The target was a STAS/SEC14 domain-containing protein from Chloroflexota. Its site was a patch of helices and neighbouring loops, with exposed hydrophobic side chains bordered by polar residues and lysines. The binder was a nanobody of 117 residues. All structures and binding outcomes here were computed, and none was measured in an experiment.

The target sequence: MDRIRFEDYKGKKVLIEDFSQMRPGPEFLALIAAAQKMIASQPQKSVLAVLDATGASFNNEILAAMKDFTKANTPYVKAAAVTGINGLLQVALSSISKFSGRSFNAFPTREAALDWLVQQ

The starting nanobody: EVQLVESGGGLVQPGRSLTLSCAASGSPVSDNPMGWYRQAPGKQRELVAAIFEDDIKYADSVKGRFTISRDNAKNSIYLQMNSLRPEDTALYYCARYDPDKPGTLYWGQGTQVTVSS

The two are predicted to dock like this:
Amino acid sequence: MDRIRFEDYKGKKVLIEDFSQMRPGPEFLALIAAAQKMIASQPQKSVLAVLDATGASFNNEILAAMKDFTKANTPYVKAAAVTGINGLLQVALSSISKFSGRSFNAFPTREAALDWLVQQ
Amino acid sequence: EVQLVESGGGLVQPGRSLTLSCAASGSPVSDNPMGWYRQAPGKQRELVAAIFEDDIKYADSVKGRFTISRDNAKNSIYLQMNSLRPEDTALYYCARYDPDKPGTLYWGQGTQVTVSS
Repeated sequence: MDRIRFEDYKGKKVLIEDFSQMRPGPEFLALIAAAQKMIASQPQKSVLAVLDATGASFNNEILAAMKDFTKANTPYVKAAAVTGINGLLQVALSSISKFSGRSFNAFPTREAALDWLVQQ
Repeated sequence: EVQLVESGGGLVQPGRSLTLSCAASGSPVSDNPMGWYRQAPGKQRELVAAIFEDDIKYADSVKGRFTISRDNAKNSIYLQMNSLRPEDTALYYCARYDPDKPGTLYWGQGTQVTVSS
């Protein structure tokens, strides 16, 4: 519950999607569902979101859920940033982007992602 | 138990080609992101190419010269290296994402590529 939350950052309302350290399994899927529910409650094209995947693990089930999530939330998202994607996982992000039709802006830290988001 | 075995390294002249192979065991190469890293003397290990599903990513320094591919039937990935340059000299490692240990990769022992006149 604390993982998916709105915060004020430098005067802007931003959605934190903290997937950090998550492992494949029911808890990860429930977190994705919680994020979708919160985003879908917002006006269209209104959400500034950061997804923090630092230390998270992704298997085929979680990647499929992330593709569906990203596609479903696209009408509500004004801008989205991702952090915590390094090395080999960058290719998984490309797969999600192609499936959903949505580009992601990746950043080395949560703070850098937030600084970018509030300028959108 | 995941094992990765690289082969195909060697000494080649600039402008020539090499193909590296990585045979995997323990799980299908298609199940997780896989790729190639390299480490030149005195430098940190860097990503060269990654593959997962139909998506591929290359380091800027090798784009247009190197091609990664996957053969699911042989449970292997490959790196075709064309137009080799002296700066491509490095120990090349096959790597595979481990979803059970975040931040951890399975590594092969490496295969040396030396590009020299």

At the start, binder Pro33, Tyr37, Ala50 and Leu105 surrounded target Leu88. The nanobody's CDR2 loop lay against the helices, while CDR3 reached the loop around target Phe58. A script chose the mutations, all in the binder, and each mutant was built on the best design so far and compared with it.

The first mutant combined p.Ile56Phe in CDR2 with p.Pro102Thr in CDR3. The isoleucine had grazed target Val91, and the proline had rested on target Arg23. The result was a looser predicted binder. Phe56 found no steady partner, Thr102 only brushed target Pro24 and Ser57, and binder Phe52 lost target Leu63. Neither mutation could be blamed individually.

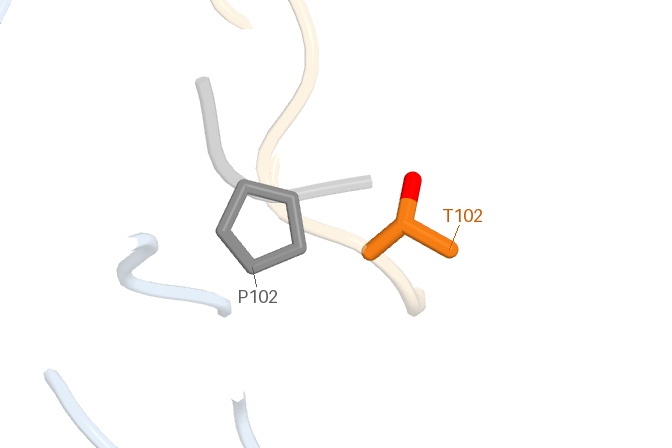
The p.Pro102Thr site, with the old side chain in gray overlaid on the new pose in orange; target residues, blue elsewhere, were too distant to draw. In every panel, a dashed line is a polar contact in that particular model; only those that persist from model to model count as bonds in the text.

Next came p.Gly35Asn in CDR1, where the glycine had lightly touched target Leu88. In terms of predicted binding, this was a large step backward. The nanobody could no longer be placed reliably, perhaps because a side chain here took up space that the target's leucine needed.

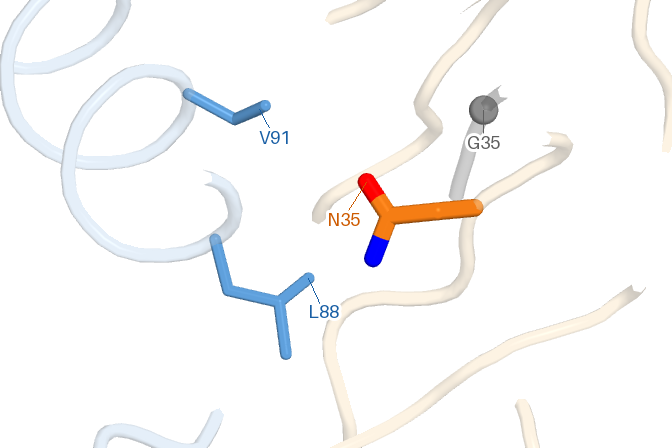
The p.Gly35Asn site with target Leu88 and Val91.

The mutation p.Pro102Gly removed the ring that lay against target Arg23. Its computed consequence for complex formation was negligible. The glycine merely skimmed target Ser57, which suggested that the proline's packing was dispensable.

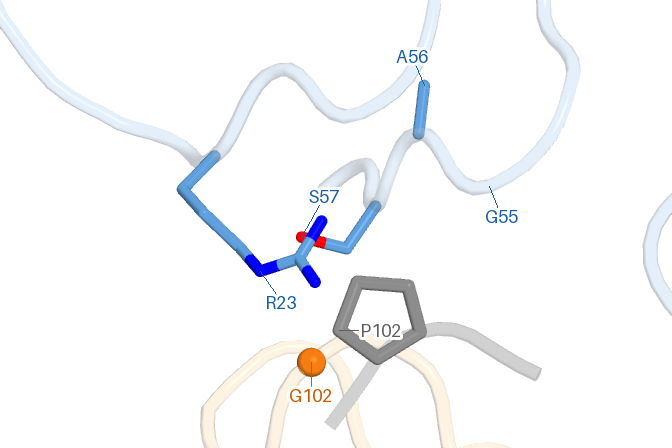
The p.Pro102Gly site with target Arg23, Ala56 and Ser57.

Then p.Ile56Phe was evaluated alone, at the fringe of target Val91. This mutant was predicted to bind about as tightly as the best design so far. The ring made only glancing contact with target Val91 and Ser94. The earlier loss therefore probably came from binder Thr102, or from the combination.

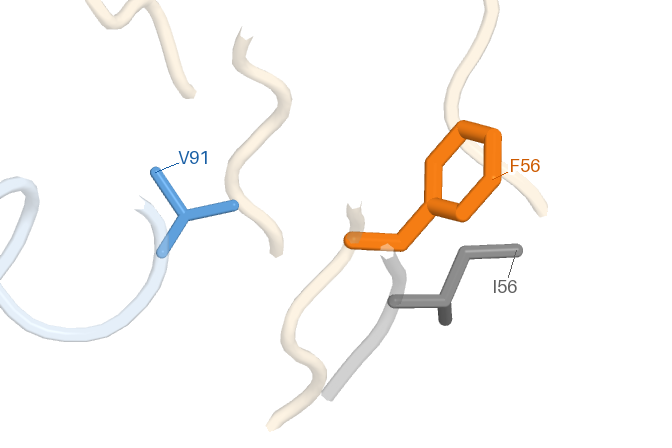
The p.Ile56Phe site beside target Val91.

Another mutant paired p.Phe52Tyr in CDR2 with p.Tyr97Glu in CDR3. Phe52 had covered target Leu63, Val91 and Ala92, while Tyr97 had touched target Leu89 and hydrogen-bonded to the backbone of target Phe58. For modelled binding, this was neither a gain nor a loss. Tyr52 added a hydrogen bond to target Asn60 and contact with target Ser95. Glu97 kept the backbone bond but exchanged target Leu89 for Ser57. Opposing effects may have cancelled.

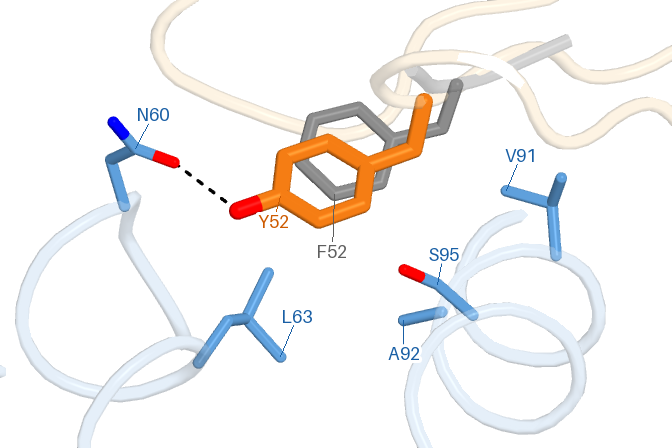
The p.Phe52Tyr site with target Asn60, Leu63, Val91, Ala92 and Ser95.

The mutations p.Pro33Lys in CDR1 and p.Ala95Leu in CDR3 came together. The proline had sat against target Leu88, which the alanine just reached. The predicted consequence for the complex was a large loss, and no dependable binding arrangement emerged. Added charge or bulk around that leucine was a plausible cause, though the mutations were never separated.

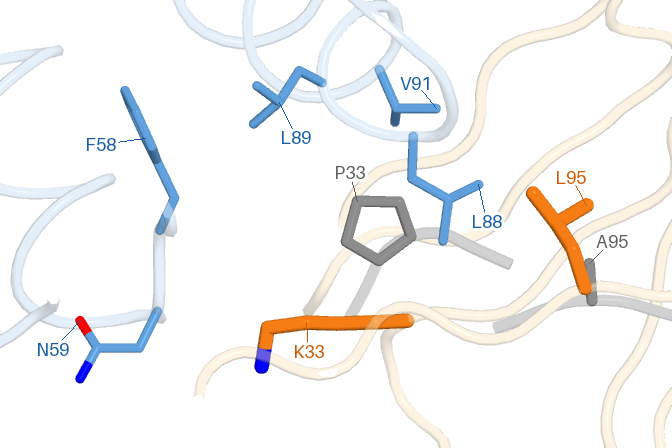
The p.Pro33Lys and p.Ala95Leu sites with target Phe58, Leu88, Leu89 and Val91.

With p.Glu53Trp, CDR2 exchanged a glutamate that had formed a salt bridge to target Lys67 and a hydrogen bond to target Ser95. The resulting binder was expected to hold about as tightly as before. Tryptophan lay across target Leu63, Lys67 and Ser95, so its broad surface apparently compensated for the missing polar bonds.

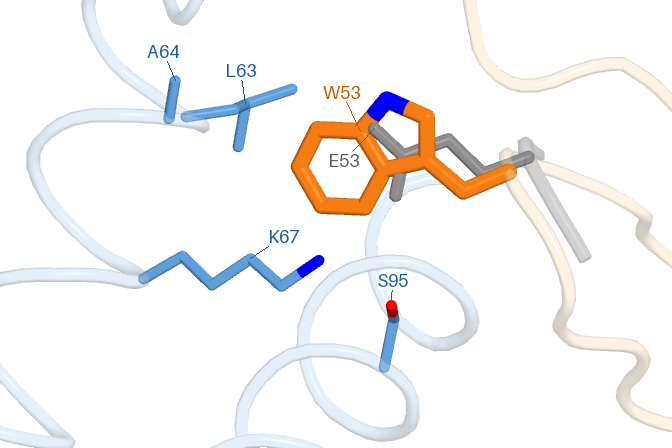
The p.Glu53Trp site with target Leu63, Lys67 and Ser95.

The next pair was p.Asp54Gln, at a CDR2 residue just within reach of target Lys98, and p.Pro102Asp, at the proline against target Arg23. Predicted binding moved neither forward nor back. Gln54 stayed marginal, and Asp102 only grazed target Arg23 and Ser57. Placing an acid near that arginine produced no salt bridge.

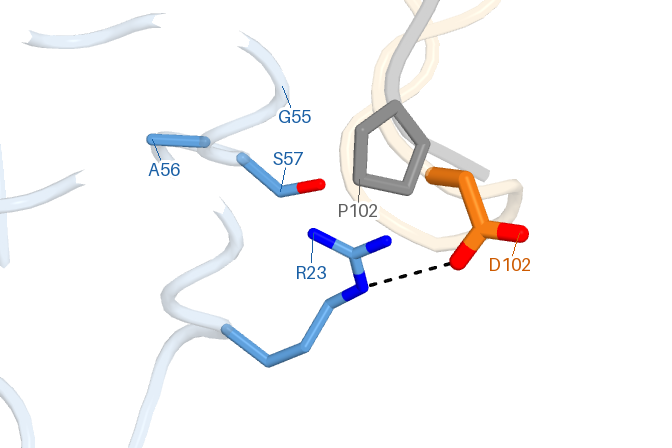
The p.Pro102Asp site with target Arg23, Ala56 and Ser57.

In CDR3, p.Arg96Lys replaced a residue in faint contact with target Leu88. It made no real difference to computed complex formation. Lysine kept both the charge and the faint contact, presumably changing little that the target could sense.

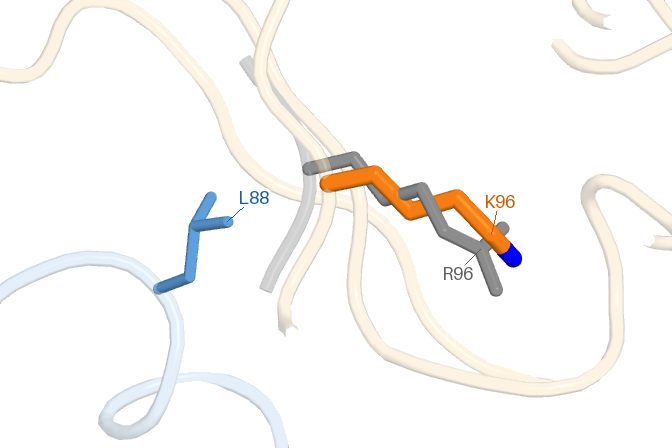
The p.Arg96Lys site near target Leu88.

Over in CDR1, p.Asp31Thr altered an aspartate that had brushed target Asn60. The mutant was modelled as a similarly tight binder. Thr31 hydrogen-bonded to that asparagine, while binder Asp55 stopped packing against target Lys98. The new bond used the binder's backbone and had also appeared with aspartate in other mutants, so it did not require threonine.

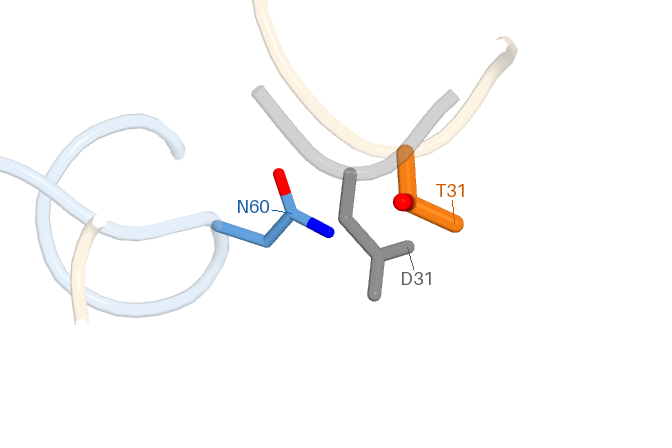
The p.Asp31Thr site beside target Asn60.

The mutation p.Gly35Leu put a hydrophobic residue in place of the glycine bordering target Leu88. For predicted binding, it was a major setback, and no trustworthy pose was found. Since polar asparagine and nonpolar leucine fared alike, the likely problem was size.

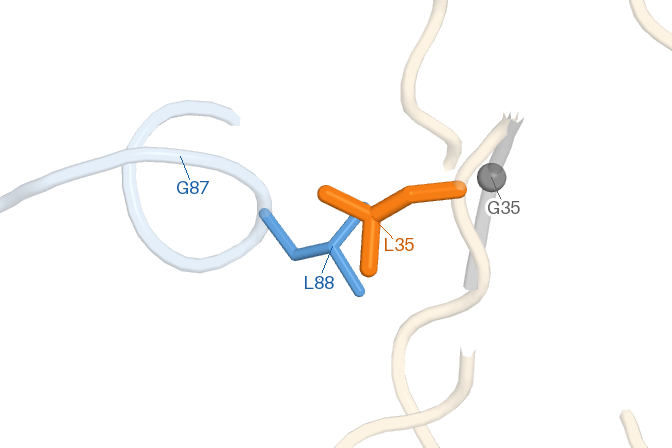
The p.Gly35Leu mutant laid onto the earlier pose, with target Gly87 and Leu88.

In p.Pro99Leu, the residue replaced was a CDR3 proline that had skimmed target Phe58. The computed consequence for complex formation was a large gain, and this became the best design so far. Leu99 settled against target Asn59 and Asn60, and binder Pro102 now met target Phe58. Leucine probably helped through its reach and by freeing the backbone, since proline restricts a loop's shape and has no amide hydrogen to donate.

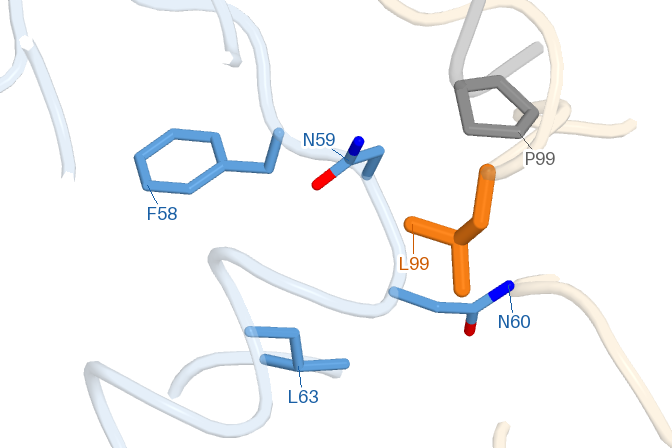
The p.Pro99Leu site, old binder overlaid on the new pose, with target Phe58, Asn59, Asn60 and Leu63.

On that background, p.Asp55Phe changed a CDR2 residue lying along target Ser94, Ser95 and Lys98. The predicted grip was about as tight as that of the best design so far. Phenylalanine touched the same residues, and this polar stretch seemed to offer no reward for extra hydrophobic surface.

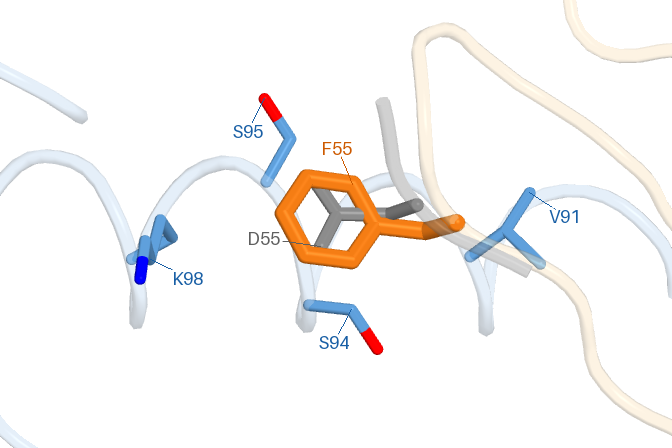
The p.Asp55Phe site with target Ser94, Ser95 and Lys98.

Then p.Leu99Phe was combined with p.Pro102Gly. The leucine had contacted target Asn59 and Asn60, and the proline by now lay against target Pro24, Ser57, Phe58 and Asn59. Modelled binding neither improved nor declined. Phe99 additionally reached target Phe58, Leu63 and Leu89, and binder Gly103 formed a backbone hydrogen bond with target Phe58. However, Gly102 made only light contact and binder Leu105 left target Leu88, possibly offsetting those additions.

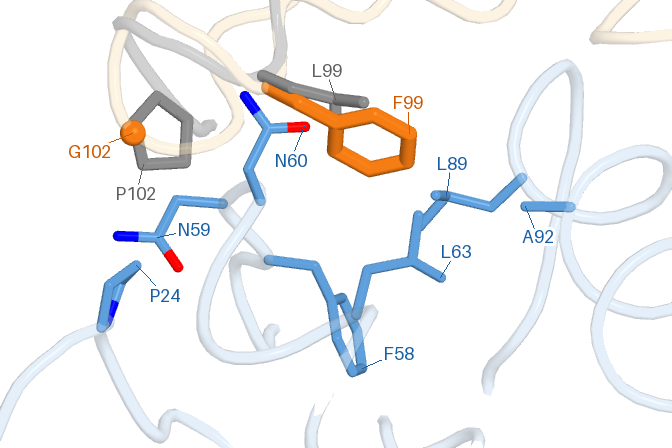
The p.Leu99Phe and p.Pro102Gly sites with target Pro24, Phe58, Asn59, Asn60, Leu63 and Leu89.

The mutation p.Lys57Thr shortened a CDR2 side chain that had leaned on target Gln90. It had no appreciable effect on predicted association. Threonine leaned on target Val91 instead, apparently trading one modest contact for another.

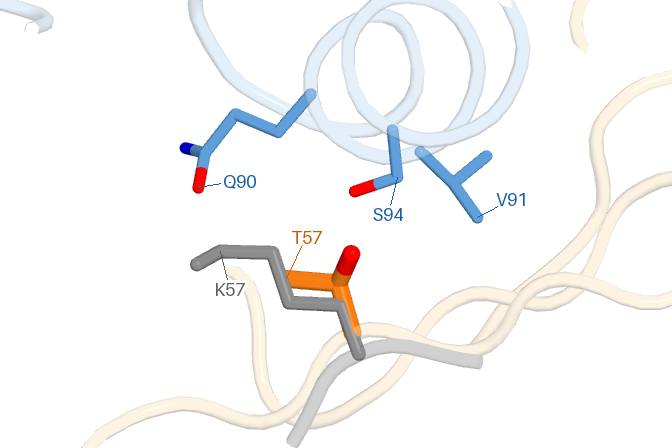
The p.Lys57Thr site with target Gln90, Val91 and Ser94.

Next, p.Asp55Glu lengthened the acid beside target Ser94, Ser95 and Lys98. The result was a tighter predicted binder, and Glu55 was carried forward with Leu99. The glutamate formed a salt bridge with target Lys98, a link that Asp55 had made at the start but lacked in the Leu99 design. Binder Asp54 also bridged to that lysine, although binder Pro102 lost some packing. The extra methylene probably positioned the charge better.

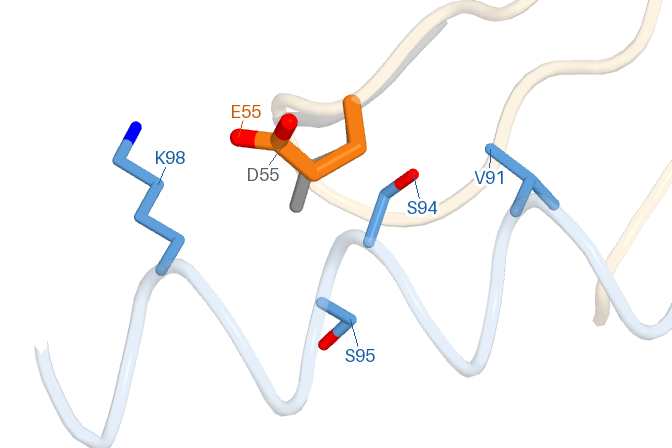
The p.Asp55Glu site with target Ser94, Ser95 and Lys98.

Nearby, p.Glu53Ala trimmed the glutamate that engaged target Lys67 and Ser95. In terms of computed binding, this was a step backward. Alanine made no lasting contact with the target. Tryptophan had been tolerated here, so the position seemed to need either polar bonds or enough bulk to substitute for them.

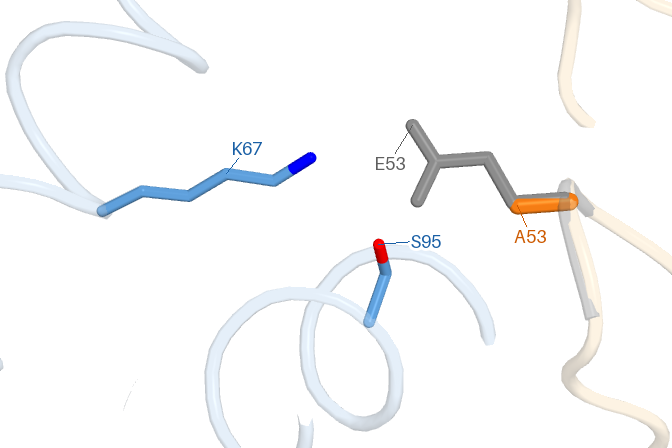
The p.Glu53Ala site with target Lys67 and Ser95.

Within CDR3, p.Pro102Gly was then paired with p.Leu105Tyr. The proline had been touching target Pro24 and Asn59, and the leucine target Leu88. The predicted consequence for the complex was a gain, and both mutations were kept. Tyr105 stayed against target Leu88, while Gly102 touched the target only lightly. Binder Gly103 made a backbone hydrogen bond with target Phe58, binder Tyr97 packed against that same residue, and binder Lys57 hydrogen-bonded to target Gln90. The glycine had brought no gain in earlier mutants, which pointed toward the tyrosine or the pairing, but Tyr105 was never tried alone.

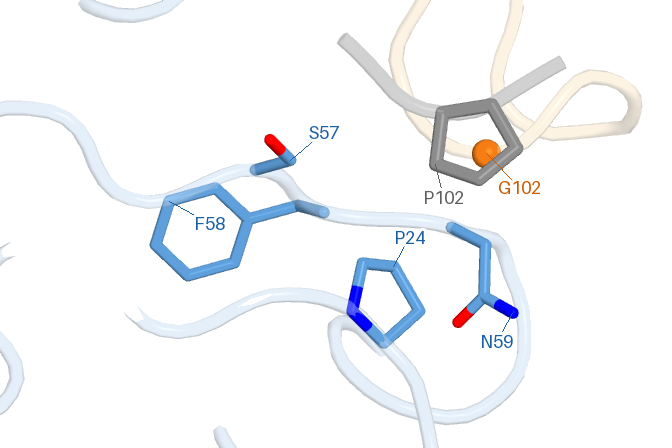
The p.Pro102Gly site with target Pro24, Ser57, Phe58 and Asn59.

The mutations p.Leu99Pro and p.Asp100Ser changed adjacent CDR3 residues. Leu99 had rested on target Asn59 and Asn60 and shared a backbone hydrogen bond with the latter, to which binder Asp100 had also bonded. This mutant was predicted to bind more loosely than the best design so far. Pro99 retained only target Asn59, and Ser100 had no stable partner. Losing the bonds to target Asn60 was a likely cause, consistent with the earlier comparison of proline and leucine, though the serine's share remained unknown.

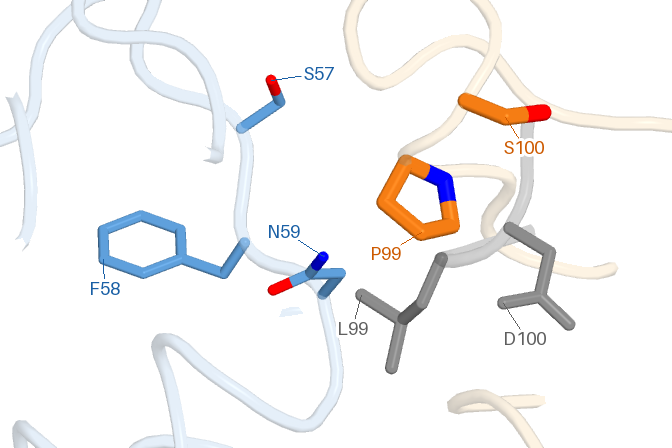
The p.Leu99Pro and p.Asp100Ser sites, old binder overlaid on the new pose, with target Ser57, Phe58 and Asn59.

The best design overall carried p.Asp55Glu, p.Pro99Leu, p.Pro102Gly and p.Leu105Tyr. Its predicted binding was far better than that of the start, and its interface was modelled with confidence.

Its sequence: EVQLVESGGGLVQPGRSLTLSCAASGSPVSDNPMGWYRQAPGKQRELVAAIFEDEIKYADSVKGRFTISRDNAKNSIYLQMNSLRPEDTALYYCARYDLDKGGTYYWGQGTQVTVSS

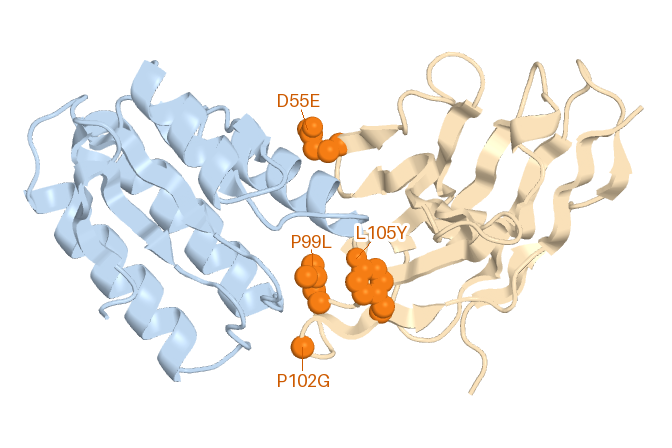
The whole final complex, with the target pale blue, the binder pale orange and the side chains that differed from the start as orange spheres.

So what did this target want from a binder? The predictions favored a snug, largely hydrophobic enclosure for target Leu88, built from binder Pro33, Tyr37, Tyr97 and Tyr105, with glycine at binder position 35 apparently leaving room. Beside it, an aromatic ring at binder position 52 covered target Leu63, Val91 and Ala92. At the charged edge, they favored glutamate at binder position 55, facing target Lys98, and either glutamate or tryptophan at binder position 53, facing target Lys67.

Along the target's stretch from Phe58 to Asn60, the predictions favored a CDR3 that could both pack and form backbone hydrogen bonds. Leucine at binder position 99 gave the largest predicted gain, and phenylalanine was tolerated there alongside Gly102. Binder positions 31, 56, 57 and 96 accepted the single substitutions tried without benefit. The choices to avoid, according to the predictions, were proline at binder position 99, alanine at 53 and, above all, added bulk at 35 or at 33 and 95 together, where the nanobody received target Leu88.